Mutating a nanobody against a bacterial DUF3303 protein

The target was a bacterial DUF3303 domain-containing protein: MLYMIIERFHPHQLRTLYQRFDEKGRMLPEGVRYINSWIDENVTVCYQVMESESIEQLQEWVGRWNDLADFEIIPLITSAQAKEKVLGGK

The starting nanobody, numbered sequentially like the target, was: QVQLVESGGGLVRTGGSLRLSCAASGSFASISVAKWYRQAPGLQREWIATISSNGAVTYASSVEGRFTGSRENEETVYLYLNNLEPEDTAVYYCEVSIHPFMPDYWGQGTQVTVSS

This is the structural model for those sequences.
């Protein structure tokens, strides 16, 4: 299942993020996969797409990083699923 | 774009040794963290070692004392497999992380076969 993760960096925490990454990598739990991410031009927010077997595994991963940023987790569906939800459901 | 090549697998006898290599190439192919995994047929992929940016290595308990990870340089890491047993037979994979805001990269794997 796909999720959008919005990560709003705490002031001055990017250096710490790079240091932790250089030591331990992304620290993904089993069943969680990083797809890609994009950063705003001012380097204040990361928009990240993840695949996960459950939201609980994502929350576990967030717990490893949420001292550095505020996180919002948004479940995603495909465009085809969105069409079915809007047009096929009663 | 980053490309990974694992190599160094092969057929060895019980008690033998191999050196696996994981080499990154391409633009910005500087390895921050490398992880070694293995997967035997019909089993889940097993984490076996993590090599940090500074060269520090942590191991799964199943291989600690027999396997040694090392960093050669920014583009290449090794896994030394010593005292191999038939249960170490698997495809060995390297996963590398380059940058927090880039995908992680996987190689296609290298086969290790340990015969009695």

All structures were computed, and each verdict on whether a mutation helped, hurt or preserved binding was a prediction rather than a measurement.

The first mutant changed the nanobody's Asp104 to Trp in CDR3, and predicted binding was reduced. Asp104 had formed a salt bridge with target Arg26, which a bulky, neutral indole could not reproduce. The mutant could not be placed reliably on the target, so its own contacts were unknown.

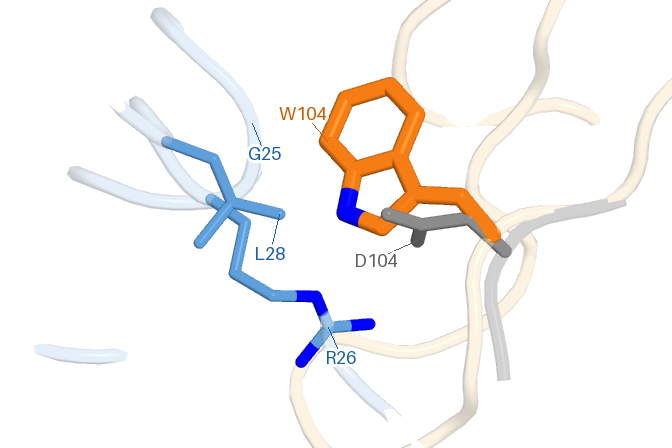
Asp104 to Trp overlaid on the parent pose near target Gly25, Arg26 and Leu28, with the old side chain gray, the new one orange and target residues blue. Dashes in these pictures mark polar contacts in a single prediction; a bond that most other predictions lack is treated as absent in the text.

Mutating Ser32 to Thr in CDR1 reduced predicted binding. The serine had rested against target Phe21 and hydrogen bonded to target Asp22. Threonine retained a hydroxyl but gave no dependable pose, perhaps because the site had little room for a larger side chain.

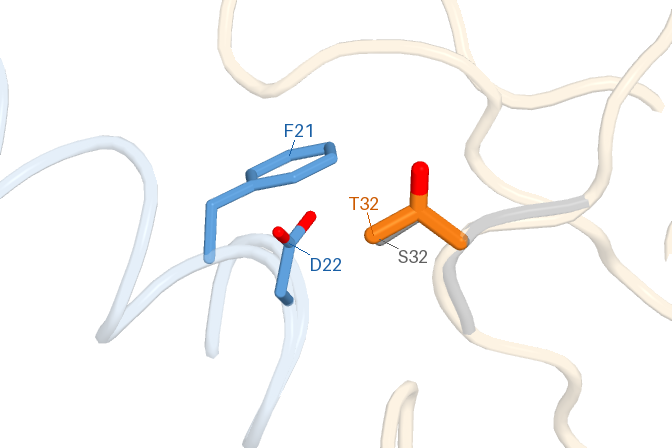
Ser32 to Thr overlaid on the parent pose beside target Phe21 and Asp22.

With Ser97 to Asn in CDR3, predicted binding was reduced. Ser97 had also lain against target Phe21, and a longer polar amide may have fitted poorly beside that ring. The mutant's placement was too uncertain to check this.

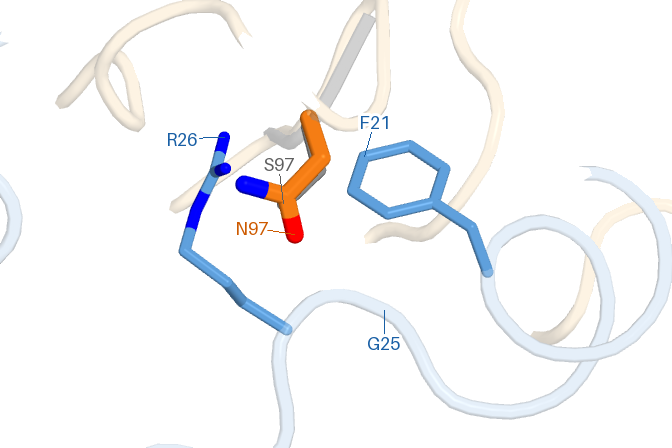
Ser97 to Asn overlaid on the parent pose near target Phe21, Gly25 and Arg26.

The nanobody's Asp104 to Asn mutation reduced predicted binding and left no convincing pose. Asparagine has nearly the shape of aspartate but lacks its charge. Together with the tryptophan result, this suggested that the charge pairing with target Arg26 was what mattered here.

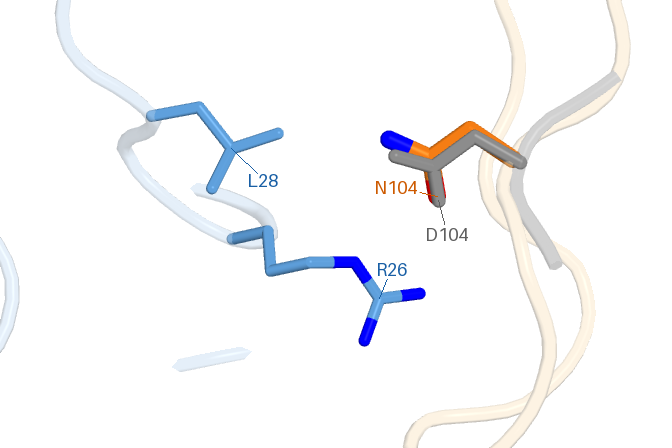
Asp104 to Asn overlaid on the parent pose near target Arg26 and Leu28.

For Ser52 to Asp in CDR2, predicted binding was reduced. Ser52 had contacted target Glu23 and hydrogen bonded to its backbone. No reliable pose emerged, but a carboxylate so close to the target's acidic Asp22 and Glu23 would probably have been repelled.

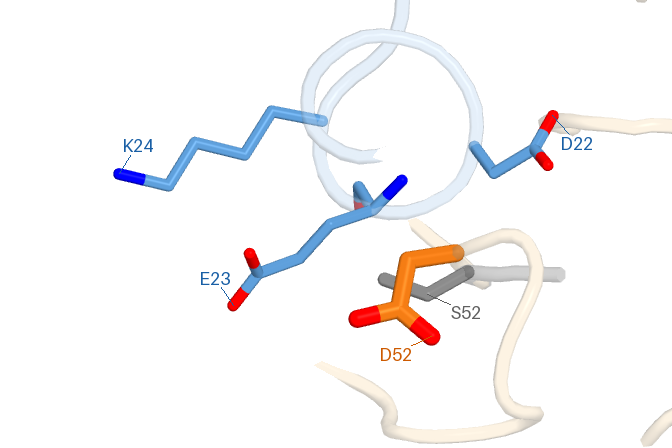
Ser52 to Asp overlaid on the parent pose near target Asp22, Glu23 and Lys24.

Changing His99 to Gly in CDR3 improved predicted binding. The histidine had packed against target Tyr18 and hydrogen bonded to it, whereas glycine only grazed target Phe21 and Arg26. However, the nanobody's Phe101 now reached target Leu17 and Tyr18, and its Ser53 gained a hydrogen bond to the backbone of target Asp22. Removing a side chain may have given the loop room or flexibility to settle better. This mutant became the parent sequence.

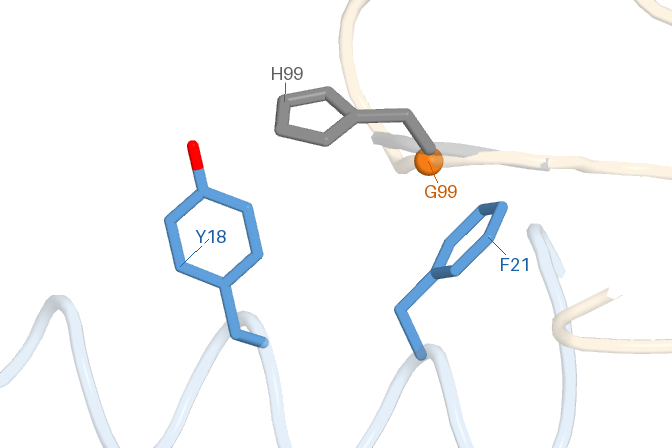
His99 to Gly beside target Tyr18 and Phe21.

Ser52 to Asn in CDR2 left predicted binding essentially unchanged. Asparagine still lay against target Glu23 but lacked the serine's hydrogen bond to that residue's backbone, a loss that apparently cost little. The parent sequence kept serine.

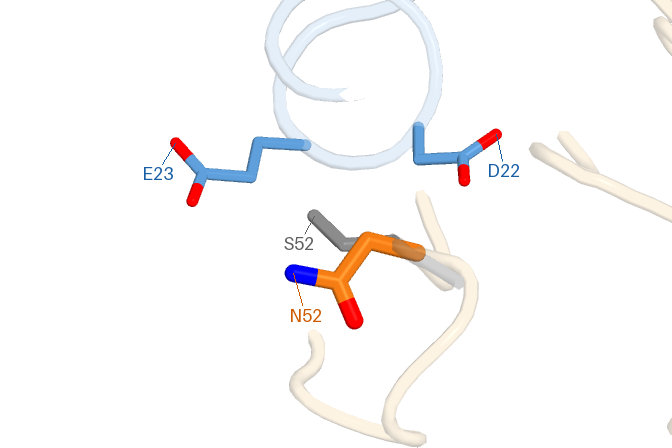
Ser52 to Asn beside target Asp22 and Glu23.

On mutation of Phe101 to Trp in CDR3, predicted binding was reduced. Phenylalanine had occupied a largely hydrophobic site formed by target Phe9, Leu17, Tyr18, Ile39 and Cys46, while its backbone hydrogen bonded to target Ser37. Tryptophan kept the packing and added target Leu14, but lost the hydrogen bond. The larger ring may have shifted the backbone out of position.

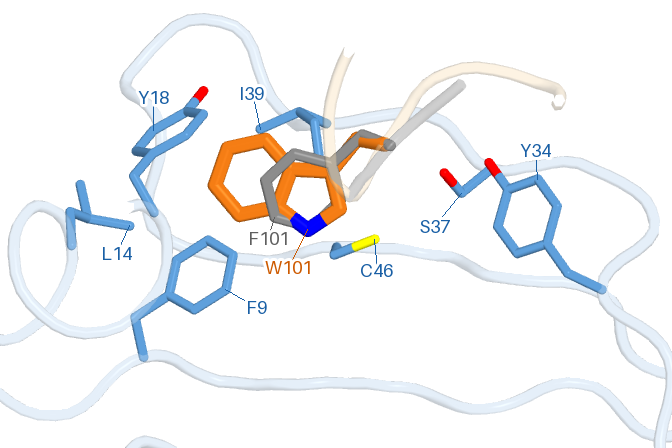
Phe101 to Trp among target Phe9, Leu14, Tyr18, Tyr34, Ser37, Ile39 and Cys46.

After Ala56 to Arg in CDR2, predicted binding was about the same. Alanine had made no lasting contact, while arginine formed a salt bridge with target Glu23. Charge pairs at an interface's edge often yield little, since water competes for both partners, and that may have applied here. The mutation was not retained.

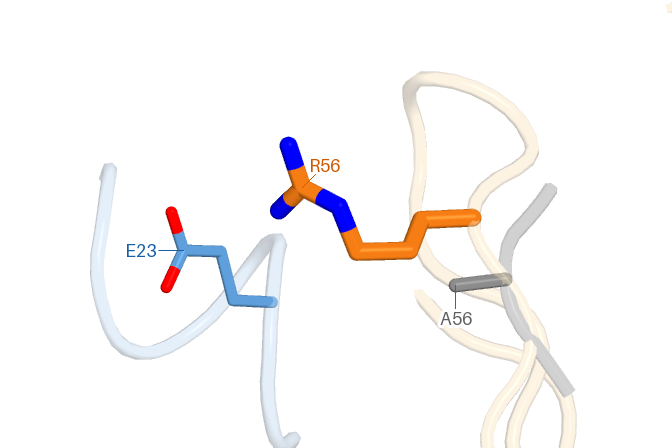
Ala56 to Arg beside target Glu23.

Ile98 to Thr in CDR3 made no appreciable difference to predicted binding. Isoleucine had only brushed target Phe21, and threonine had no consistent contact, so this side chain seemed to contribute little. The parent sequence stayed as it was.

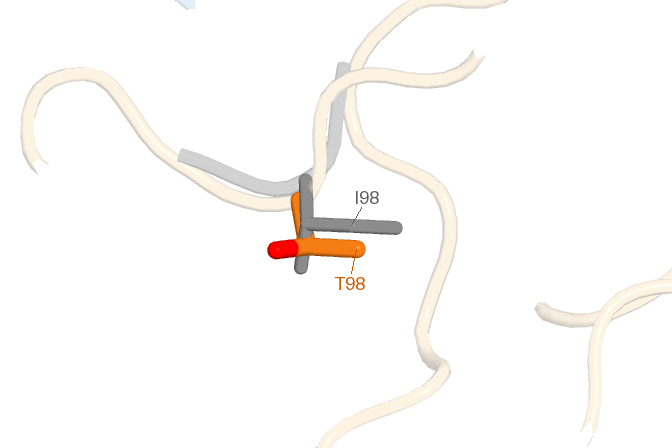
Ile98 to Thr, with no target residue close enough to be drawn.

The mutation Pro100 to Phe in CDR3 greatly reduced predicted binding. Proline had nestled against target Leu17, Tyr18 and Phe21, with its backbone hydrogen bonded to target Arg26. The mutant had no trustworthy pose. Phenylalanine probably demanded too much space, and it also removed proline's restraint on the loop.

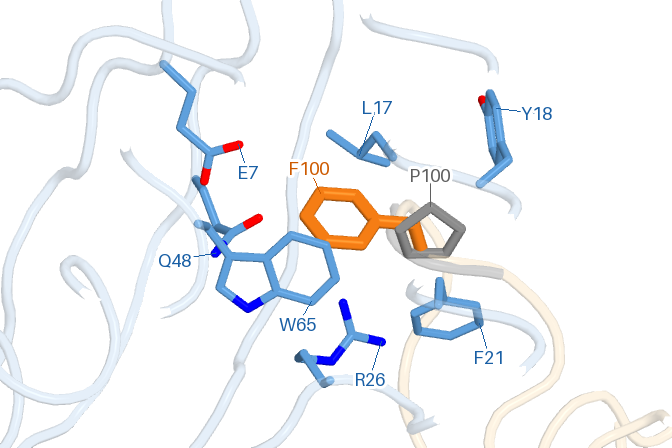
Pro100 to Phe among target Glu7, Leu17, Tyr18, Phe21, Arg26, Gln48 and Trp65.

With Ser52 to Ala in CDR2, predicted binding was effectively unchanged. Alanine gave up the hydrogen bond to the backbone of target Glu23 and made only glancing contact with target Asp22 and Glu23. The serine hydroxyl thus appeared dispensable in this parent sequence, which was again retained.

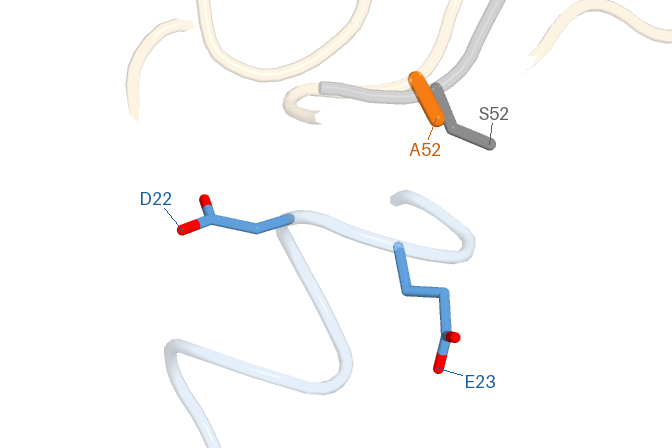
Ser52 to Ala beside target Asp22 and Glu23.

Mutating Pro100 to Leu in CDR3 reduced predicted binding. Leucine reproduced proline's packing and its backbone hydrogen bond to target Arg26, but elsewhere the nanobody's Ser32 lost contact with target Phe21, and its Phe101 with target Leu17. As with phenylalanine, hydrophobicity was not enough, suggesting that proline's compact, rigid ring helped to position other residues.

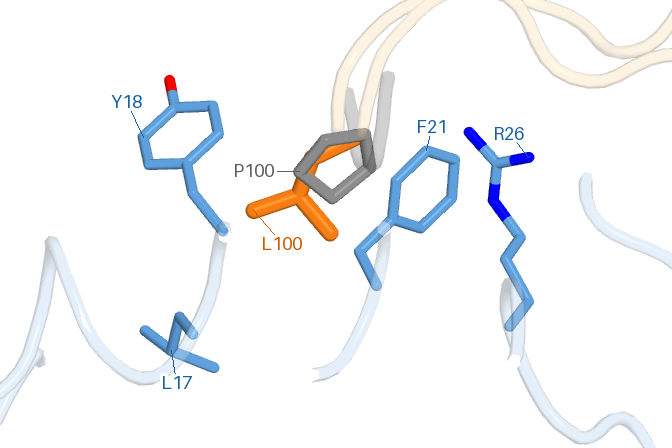
Pro100 to Leu among target Leu17, Tyr18, Phe21 and Arg26.

Ser53 to Lys in CDR2 greatly improved predicted binding. Both residues packed against target Asp22 and shared a backbone-to-backbone hydrogen bond with it, and lysine actually lost the serine's additional bond to that backbone. The contacts therefore did not explain the gain. A positive charge near target Asp22 and Glu23 may have been favorable, although no salt bridge was seen. The mutant became the parent sequence, carrying Lys53 and Gly99.

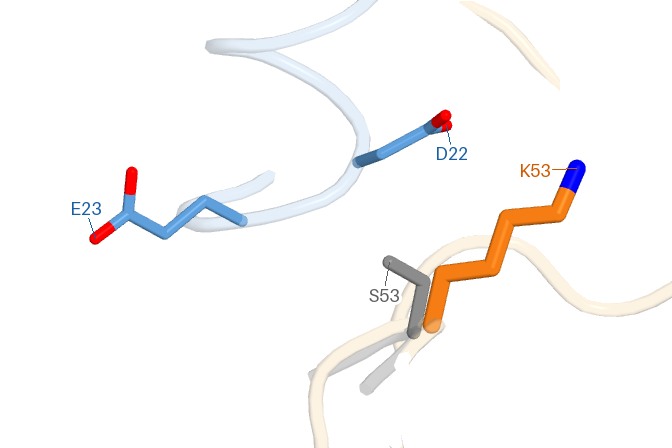
Ser53 to Lys beside target Asp22 and Glu23.

When Phe101 was changed to Val in CDR3, predicted binding was sharply reduced. In this parent sequence, phenylalanine filled its hydrophobic site while its backbone hydrogen bonded to target Tyr34 and Ser37. Valine yielded no credible pose and was probably too short to fill the space. With tryptophan also disfavored, the site appeared selective for size and shape.

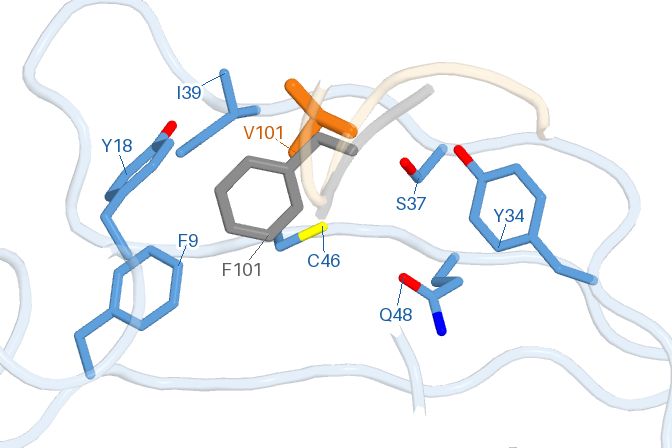
Phe101 to Val among target Phe9, Tyr18, Tyr34, Ser37, Ile39, Cys46 and Gln48.

Ser52 to Asn in CDR2, now made beside Lys53, improved predicted binding. In this parent sequence serine only packed against target Glu23, and asparagine restored the hydrogen bond to its backbone. The same mutation had earlier been neutral, so its value apparently depended on the neighboring residue. It was carried into the parent sequence.

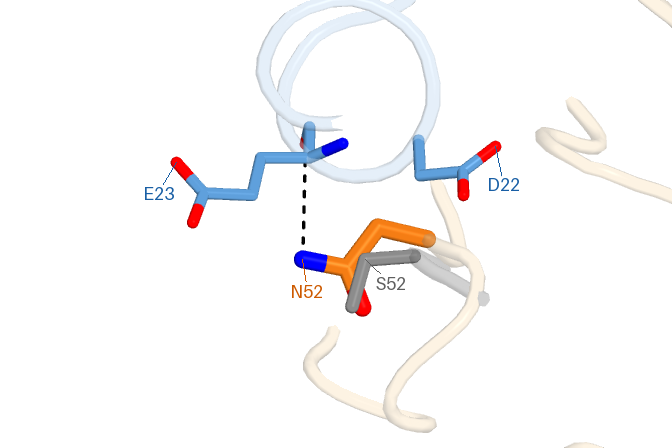
Ser52 to Asn beside target Asp22 and Glu23.

For Ser32 to Asn in CDR1, predicted binding was greatly reduced. Like serine, asparagine packed against target Phe21 and hydrogen bonded to target Asp22, so the contacts offered no explanation. Since threonine was also disfavored, a tight limit on size was a plausible inference.

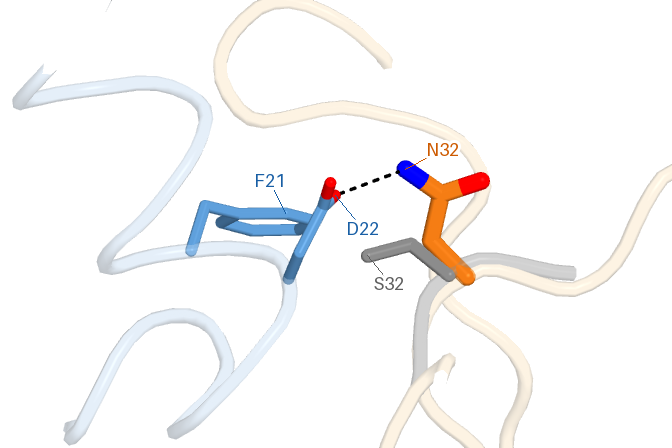
Ser32 to Asn beside target Phe21 and Asp22.

The best design overall combined His99 to Gly, Ser53 to Lys and Ser52 to Asn. Its predicted binding was greatly improved over the start, although the modelled interface was only moderately certain.

Its sequence was: QVQLVESGGGLVRTGGSLRLSCAASGSFASISVAKWYRQAPGLQREWIATINKNGAVTYASSVEGRFTGSRENEETVYLYLNNLEPEDTAVYYCEVSIGPFMPDYWGQGTQVTVSS

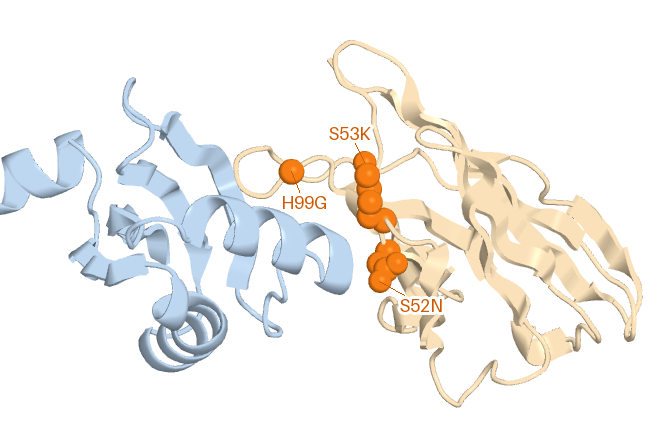
The final complex, with the target pale blue, the nanobody pale orange and the side chains that differ from the start shown as orange spheres.

The predictions favored a binder anchored by a closely fitted CDR3. Phe101 suited the site lined by target Phe9, Leu14, Leu17, Tyr18, Ile39 and Cys46 better than a larger or smaller hydrophobic residue. Beside it, compact Pro100 was preferred against target Leu17, Tyr18 and Phe21, and glycine was preferred to histidine at nanobody position 99. The backbone of this loop hydrogen bonded to target Arg26, Tyr34 and Ser37, while position 104 appeared to need a negative charge opposite Arg26.

Against target Phe21, the predictions favored small serines at nanobody positions 32 and 97. Facing the acidic target Asp22 and Glu23, they favored positively charged Lys53 paired with Asn52 as a neutral hydrogen-bonding partner. They argued against placing an acid at position 52, enlarging either serine, replacing the proline with a bulkier residue or neutralizing Asp104. The mutations tried at nanobody positions 56 and 98 brought no predicted benefit, even when one added a salt bridge.